# Design review: a nanobody against a phage-related protein

Target, a phage-related protein (possibly one domain of it): MNEGESMQVQMPKVTIKSDVAMRTVTTKQGTQMPIYSQRAELESEKMRMEIEVIVDGLQQGYSVGAVKFWDVVSDLVPGRFGIDLSRKKTLVDANVSGSSRSLPSPAPASSSKGS

Starting nanobody, numbered sequentially along the chain: EVQLVESGGGLVQPGGSLRLSCAASGFTSNYEWSSWVRQAPGKGLEWIGRISDGGNTDYNPSLQSLVTISRDNSKNTLYLQMNSLRAEDTATYYCARLDYGESWDPDYWGQGTTVTVSS

A model of the two together, with the target as the first chain:
């Protein structure tokens, strides 16, 4: 196991790389609907790859350069053959792991709430 | 098992309004998108619009002034409000649900509810 980790895995980091782009998809029935997305880079201990982040609209995107974290557990869904991942990725802000309850804070005094 | 059941269709006069409901049951996870689609007699399917799990809506531009999609998560129910109805709005209205996978095709469909706009 990695020396810095006691069998726990950190949330993958997602860095937004582009503005929102729109494309039209055609269903099997021939109808067309818009899909909005941004390019992003996903990074974890074992991988770095480009991914697509689906968003709800042109004004619903993340800022380019934003650093988010993928809450993979929230995106686990039942699938036909076990567990699948939802298409939408639940991205959260960089809440410092183990912070905001009673841990020390570098800026606001309230961050001395740690666990 | 999982079901989507539309209701609220019927006969309505031109200029009238109608609210359709789509009750979901048996699902163990949330959807990514929930949508309304209609099919007029002898025509193909027409996408009306969708609502995301976060509550954001998007509509077919040709219909957006006439329709509103909303939901009540406590009842697992999706709604389609239609106003200023005209004869060309006569159709079978379906709700559809996109839960998972790589395809953009909805995973689940209801049986439809028929709206007839006639004087």
């Amino acid at each position: 196991m990695n020396e810095g980790e006691s069998m726990q895995v950190q949330m993958p980091k997602v860095t937004i790389k582009s503005d929102v782009a729109m494309r039209t998809v055609t269903t099997k029935q021939g109808t067309q609907m818009p899909i909005y997305s941004q390019r992003a880079e996903l990074e974890s201990e074992k991988m770095r790859m480009e991914i697509e982040v689906i968003v709800d609209g042109l004004q619903q995107g993340y800022s380019v350069g934003a650093v988010k974290f993928w809450d993979v557990v929230s995106d686990l869904v039942p699938g036909r053959f076990g567990i699948d991942l939802s298409r939408k990725k639940t991205l959260v802000d960089a809440n410092v792991s183990g912070s905001s309850r009673s841990l020390p804070s570098p800026a606001p005094a309230s961050s001395s709430k740690g666990s | 098992e999982v079901q989507l059941v539309e209701s609220g269709g019927g006969l309505v006069q031109p200029g009238g309004s109608l609210r359709l409901s789509c009750a979901a049951s048996g699902f163990t996870s949330n959807y990514e998108w929930s949508s309304w689609v209609r099919q007029a007699p002898g025509k193909g399917l027409e996408w009306i619009g969708r609502i995301s799990d976060g509550g954001n809506t998007d509509y077919n531009p040709s219909l957006q002034s006439l329709v509103t999609i909303s939901r009540d998560n406590s009842k697992n129910t999706l709604y389609l409000q239609m106003n200023s109805l005209r004869a060309e709005d006569t159709a079978t209205y379906y709700c559809a649900r996109l839960d998972y996978g790589e395809s953009w095709d909805p995973d689940y469909w209801g049986q439809g509810t028929t709206v007839t706009v006639s004087s």

All structures and binding effects here are computed predictions, not experimental measurements.

## R50E and G101E

The first variant places glutamates in CDR2 and CDR3. In the starting binder, R50 hydrogen-bonds to the backbone of target P34, and the backbone of G101 hydrogen-bonds to target R87.

The variant is predicted to bind far more weakly, and no reliable pose emerges. Glutamate cannot replace arginine as a donor to a backbone carbonyl, and losing glycine may strain CDR3, so either mutation could be responsible.

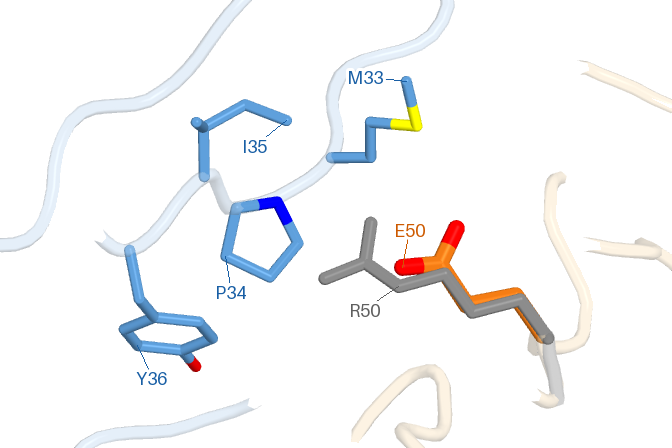
R50E laid onto the earlier pose near target M33, P34, I35 and Y36, with the old side chain gray, the new one orange and target residues blue. Dashes in these pictures mark polar contacts in a single prediction; the text goes by what most predictions agree on, which may be fewer bonds.

## W33I and Y100L

Two binder aromatics become aliphatic: W33 in CDR1, which rests against target I35, and Y100 in CDR3, which contacts target V77.

This pair comes out far behind the starting design in the prediction, with no trustworthy placement on the target. Both replacements are hydrophobic, which suggests that ring size or shape matters at one or both sites.

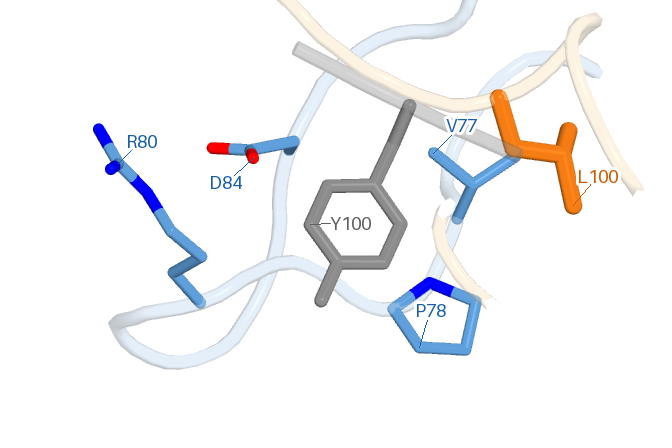
Y100L beside target V77, P78, R80 and D84.

## S52K and Y100M

Lysine replaces CDR2 residue S52, a hydrogen-bond partner of target D56, while methionine replaces the binder's Y100 against target V77.

By the score, the variant is greatly inferior to the start. Lysine could in principle pair with the aspartate, but the pose is too uncertain to show such a contact or explain the loss.

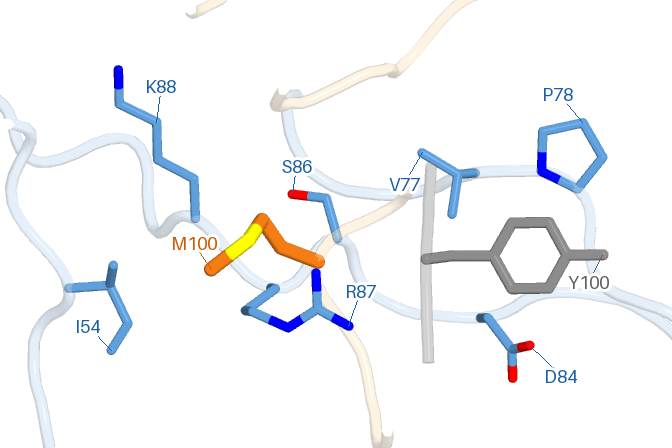
Y100M laid onto the earlier pose, among target residues including V77, S86, R87 and K88.

## R50V and D105R

Valine replaces the binder's R50, which bonds to the target P34 backbone. Arginine replaces D105 in CDR3, which lies against target T27 and K28 and hydrogen-bonds to the latter's backbone.

The combination is computed to be highly unfavorable and yields no dependable pose. Plausible causes are that valine's side chain cannot hydrogen-bond and that arginine brings positive charge toward target K28.

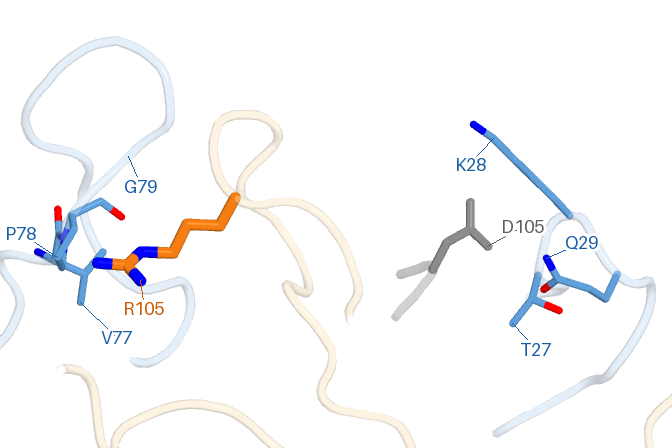
D105R laid onto the earlier pose, with target T27 to Q29 and V77 to G79.

## D53Q and D105E

Binder D53 in CDR2, salt-bridged to target K88, becomes glutamine. Binder D105, beside target T27 and K28, lengthens to glutamate.

Predicted binding is far weaker, and the starting design stays in place. The complex cannot be modelled with confidence, so a lost charge pair and a poorer fit for the longer acid are only possible explanations.

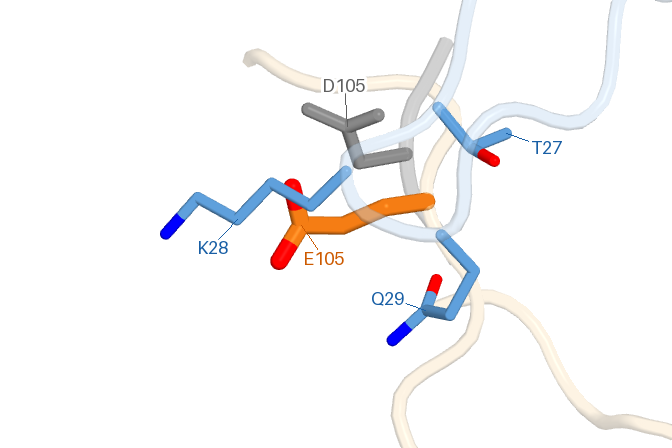
D105E next to target T27, K28 and Q29.

## E102D and W104F

Both mutations shrink CDR3 side chains. E102 only grazes target R87, whereas W104 sits in a largely hydrophobic patch formed by target V25, M33, I35, I54 and R87.

The variant falls behind the start in the prediction and has no convincing pose. Phenylalanine may fill the patch less completely, although its effect cannot be separated from that of E102D.

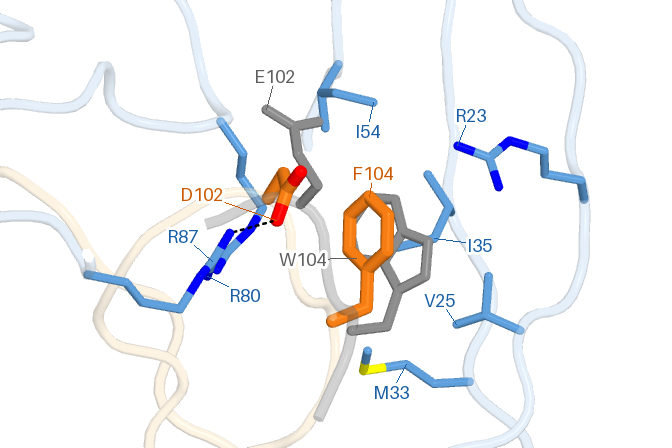
W104F and E102D with target residues including V25, M33, I35, I54 and R87.

## N56F and E102P

In CDR2, phenylalanine replaces N56, which touches and hydrogen-bonds to the target's D56. In CDR3, proline replaces E102, which has only a glancing contact with target R87.

This variant is predicted to bind more tightly and becomes the best design so far. The pose shifts, with binder F56 lying against target D56 and Q60, and binder P102 against target D84. The ring may offer a broader contact surface, while proline may stiffen the loop and remove negative charge near an aspartate. Both mutations carry forward, their separate contributions unknown.

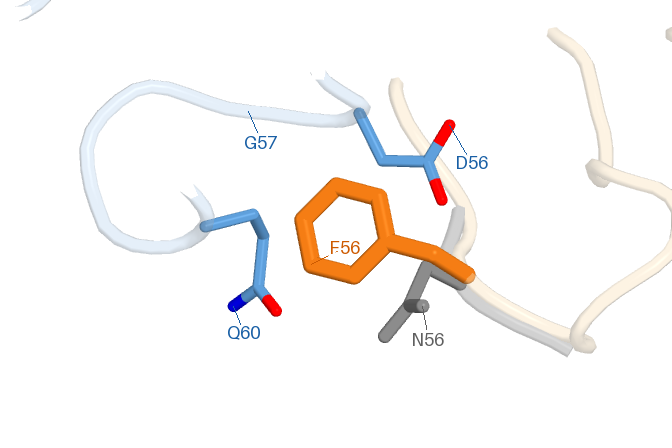
N56F near target D56, G57 and Q60, with the old binder laid onto the new pose.

## D53N and G54R

These mutations alter neighboring CDR2 residues. In the best design so far, neither D53 nor G54 keeps a consistent contact with the target.

The result is inferior by the score and is not kept. In a shifted pose, binder R54 forms a salt bridge with target D56 but also approaches target K88, which binder N53 only brushes. Binder P102 and D105 gain bonds to target R87 and K28, respectively. Repulsion from K88, or the loss of a flexible glycine, may outweigh these gains.

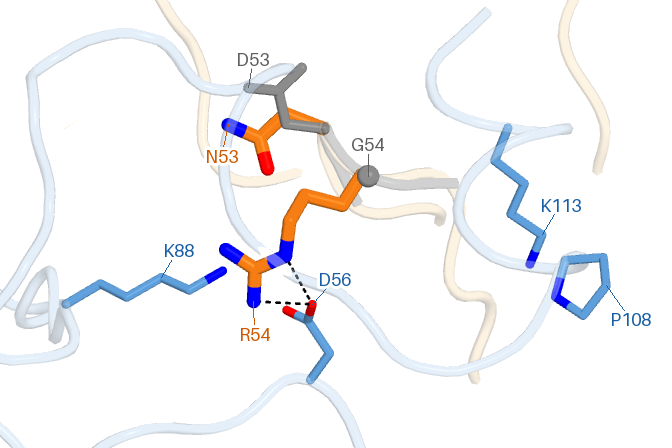
G54R and D53N with target D56, K88, P108 and K113.

## D58N and W104Y

Binder D58 in CDR2, which contacts and hydrogen-bonds to target Y36, becomes asparagine. Binder W104, in the hydrophobic patch, becomes tyrosine.

The pair comes out ahead in the prediction, making this the best design so far. Binder Y104 keeps the patch contacts and adds a hydrogen bond to target R23, while binder N58 bonds to the backbone of target D56. Elsewhere, binder Y100 meets target K88 and binder D105 leaves target T27. Tyrosine may suit a nonpolar patch with a polar rim, and a neutral amide may sit more easily near an aspartate. Either could account for the gain.

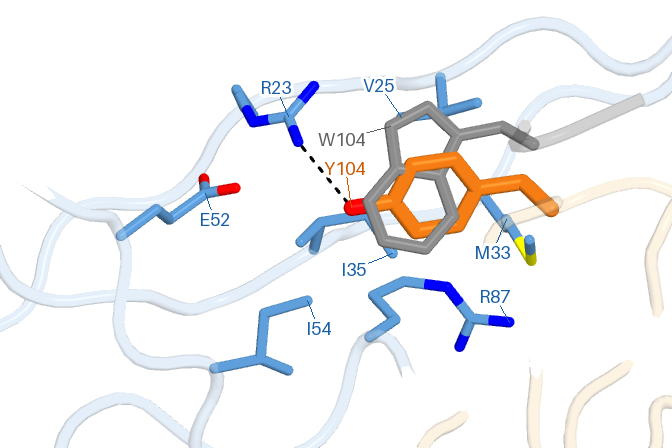
W104Y among target R23, V25, M33, I35, E52, I54 and R87.

## F56Y and D105E

Binder F56, against target D56 and Q60, gains a hydroxyl. Binder D105, which now holds target K28 through a salt bridge and a hydrogen bond to its backbone, becomes glutamate.

Relative to the best design so far, the change is computed to be strongly unfavorable. Binder Y56 keeps the same neighbors, and E105 touches target T27 and K28, retaining the backbone bond without the salt bridge. These modest differences do not readily explain so large a drop.

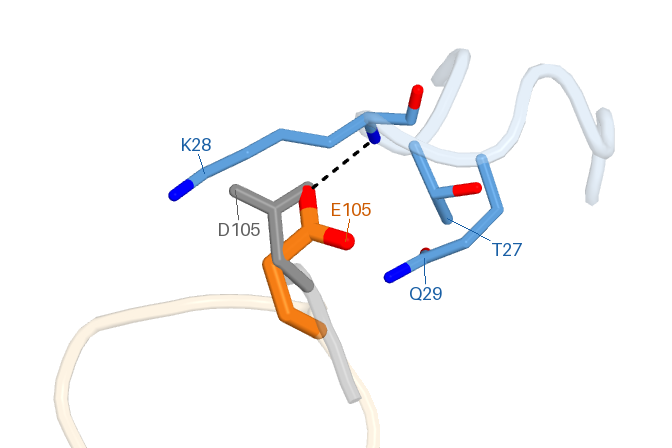
D105E alongside target T27, K28 and Q29.

## D105E and P106F

Here the mutation of binder D105, the partner of target K28, is paired with one at its CDR3 neighbor P106, which lightly touches target T27 and Q29.

The variant is predicted to bind more weakly. Binder E105 keeps the salt bridge but loses the backbone bond, while F106 settles against target T27 and Q29 and bonds to Q29 through its backbone. The pose moves, adding contacts elsewhere but costing others, including the backbone pairing of binder G101 with target R87. Every variant containing D105E fares worse, hinting that the shorter acid fits better, though the mutation never appears alone.

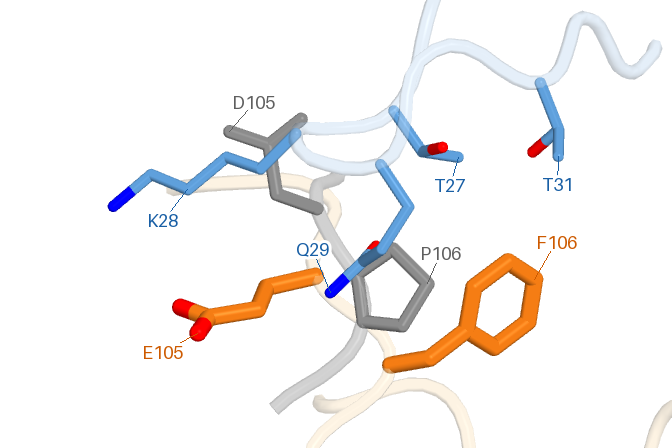
D105E and P106F beside target T27, K28, Q29 and T31.

## R50K and N58F

Both CDR2 residues being replaced hydrogen-bond to the target's backbone: R50 at target P34, and N58 at target D56.

The prediction puts this variant far behind the best design so far, without a credible pose. Phenylalanine cannot make the amide's bond, and lysine may be an imperfect substitute for arginine despite its matching charge.

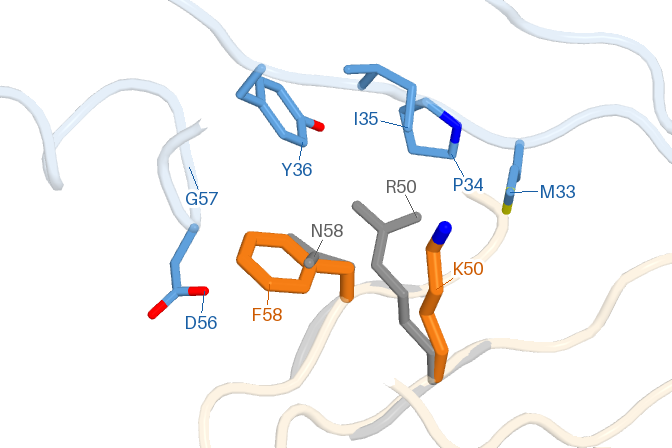
N58F and R50K laid onto the earlier pose, near target M33 to Y36, D56 and G57.

## R50F and Y104W

Phenylalanine replaces binder R50 at the target P34 backbone. Binder Y104, which occupies the hydrophobic patch and bonds to target R23, returns to tryptophan.

The variant is far inferior by the score. Binder F50 leans on target P34 without a hydrogen bond, and W104 lacks tyrosine's contacts with target R23 and M33. The altered pose lets binder W47 and S52 form hydrogen bonds, but these apparently do not compensate.

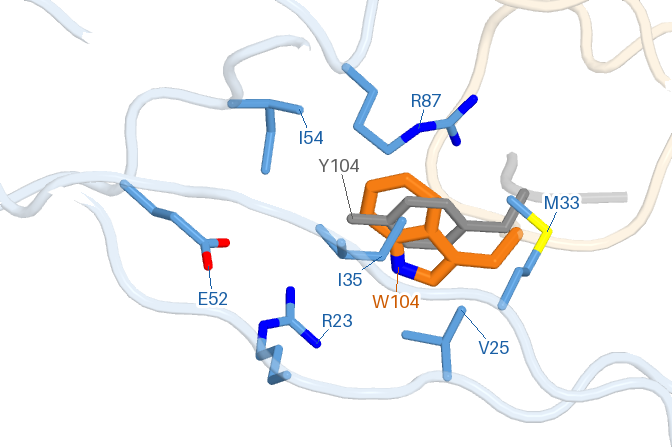
Y104W with target R23, V25, M33, I35, E52, I54 and R87.

## F56N and P102E

Two binder positions revert to their starting residues. F56 currently contacts target D56 and Q60, and P102 contacts target D84.

The reversion is computed to be unfavorable. As the pose shifts, binder N56 and S52 hydrogen-bond to target D56, but binder E102 sits close to the like-charged target D84. Repulsion there is a plausible cost. The result supports keeping F56 and P102 together without showing which matters more.

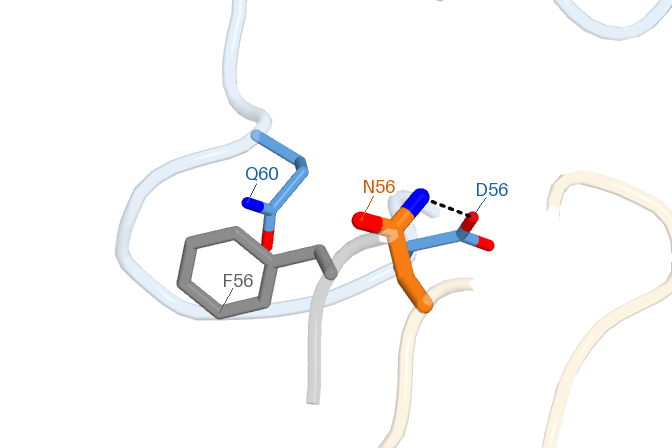
F56N next to target D56 and Q60.

## S29Y and E32W

This variant introduces aromatics into CDR1. S29 has no stable target contact, while E32 forms a salt bridge with target R87.

It comes out behind in the prediction. Binder Y29 finds no lasting partner, and W32 merely skims target P78. The pose changes, exchanging several packing contacts and breaking the backbone pairing of binder G101 with target R87. A looser hold on that arginine may explain the decline.

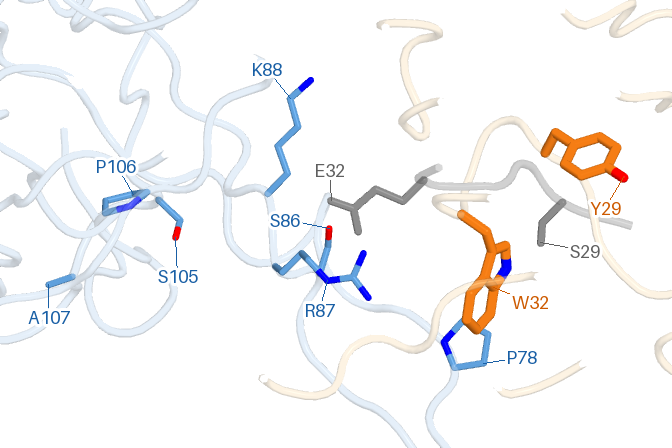
E32W and S29Y with target residues including P78, S86, R87 and K88.

## R50K and G101P

Lysine replaces binder R50, the partner of the target P34 backbone. Proline replaces binder G101, whose backbone hydrogen-bonds to target R87, including its main chain.

Binding is predicted to be much weaker, and neither mutation is kept. Binder K50 preserves the bond to target P34, but P101 scarcely reaches target T26 and R87. In the rearranged pose, binder D99 takes over the R87 salt bridge from E32. Proline lacks a backbone NH and restricts loop shape, making it a likely contributor, although both variants with R50K fare poorly.

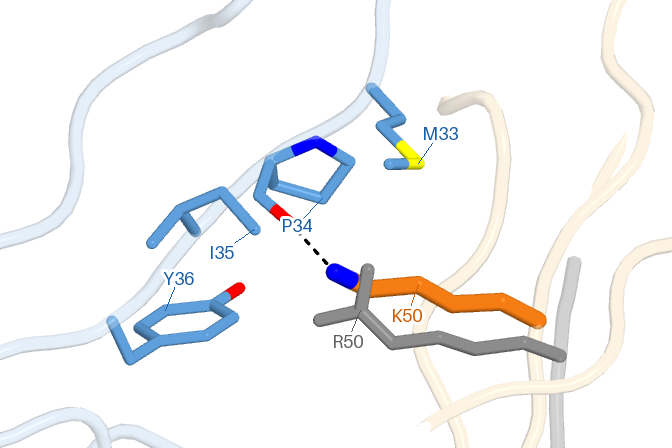
R50K beside target M33, P34, I35 and Y36.

## The design with N56F, D58N, E102P and W104Y

The best design overall: EVQLVESGGGLVQPGGSLRLSCAASGFTSNYEWSSWVRQAPGKGLEWIGRISDGGFTNYNPSLQSLVTISRDNSKNTLYLQMNSLRAEDTATYYCARLDYGPSYDPDYWGQGTTVTVSS

It is predicted to bind far more tightly than the starting nanobody, and its interface is modelled with moderate confidence.

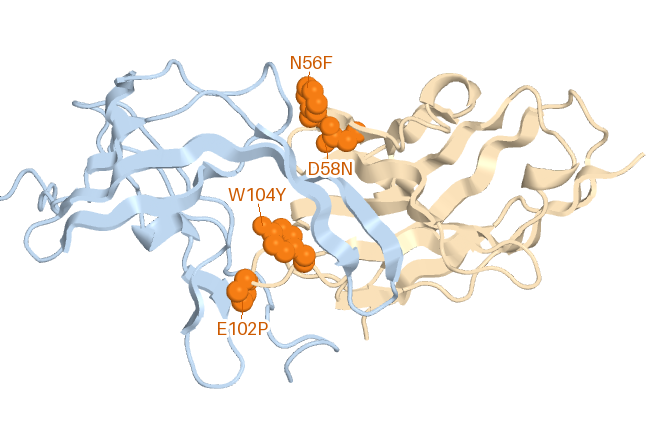
The final complex, with the target pale blue, the binder pale orange and side chains that differ from the start as orange spheres.

## What the predictions favor against this target

Because all mutations come in pairs, preferences at single positions are inferences. CDR3 carries much of the modelled interface. The predictions favor tyrosine at binder position 104, covering target V25, M33, I35 and I54 while bonding to R23, and aspartate at 105, facing target K28. They also favor glycine at 101 and proline at 102, with the backbones of binder G101 and S103 engaging target R87. Binder E32 supplies an acid for the same arginine, and the Y100 ring lies against target S86 and K88.

In CDR2, the favored set is arginine at 50 for the target P34 backbone, phenylalanine at 56 against target D56 and Q60, and a neutral amide at 58. The binder's W33 and framework W47 provide aromatic cover for target M33 to I35, while framework L45 and W109 meet target Q29.

The predictions argue against replacing binder R50 or G101, lengthening D105 or reversing its charge, giving up the rings at 33 and 100, and placing like charges beside target D84 or K88. They favor added packing or hydrogen bonds that leave the existing hold on target P34, K28 and R87 intact.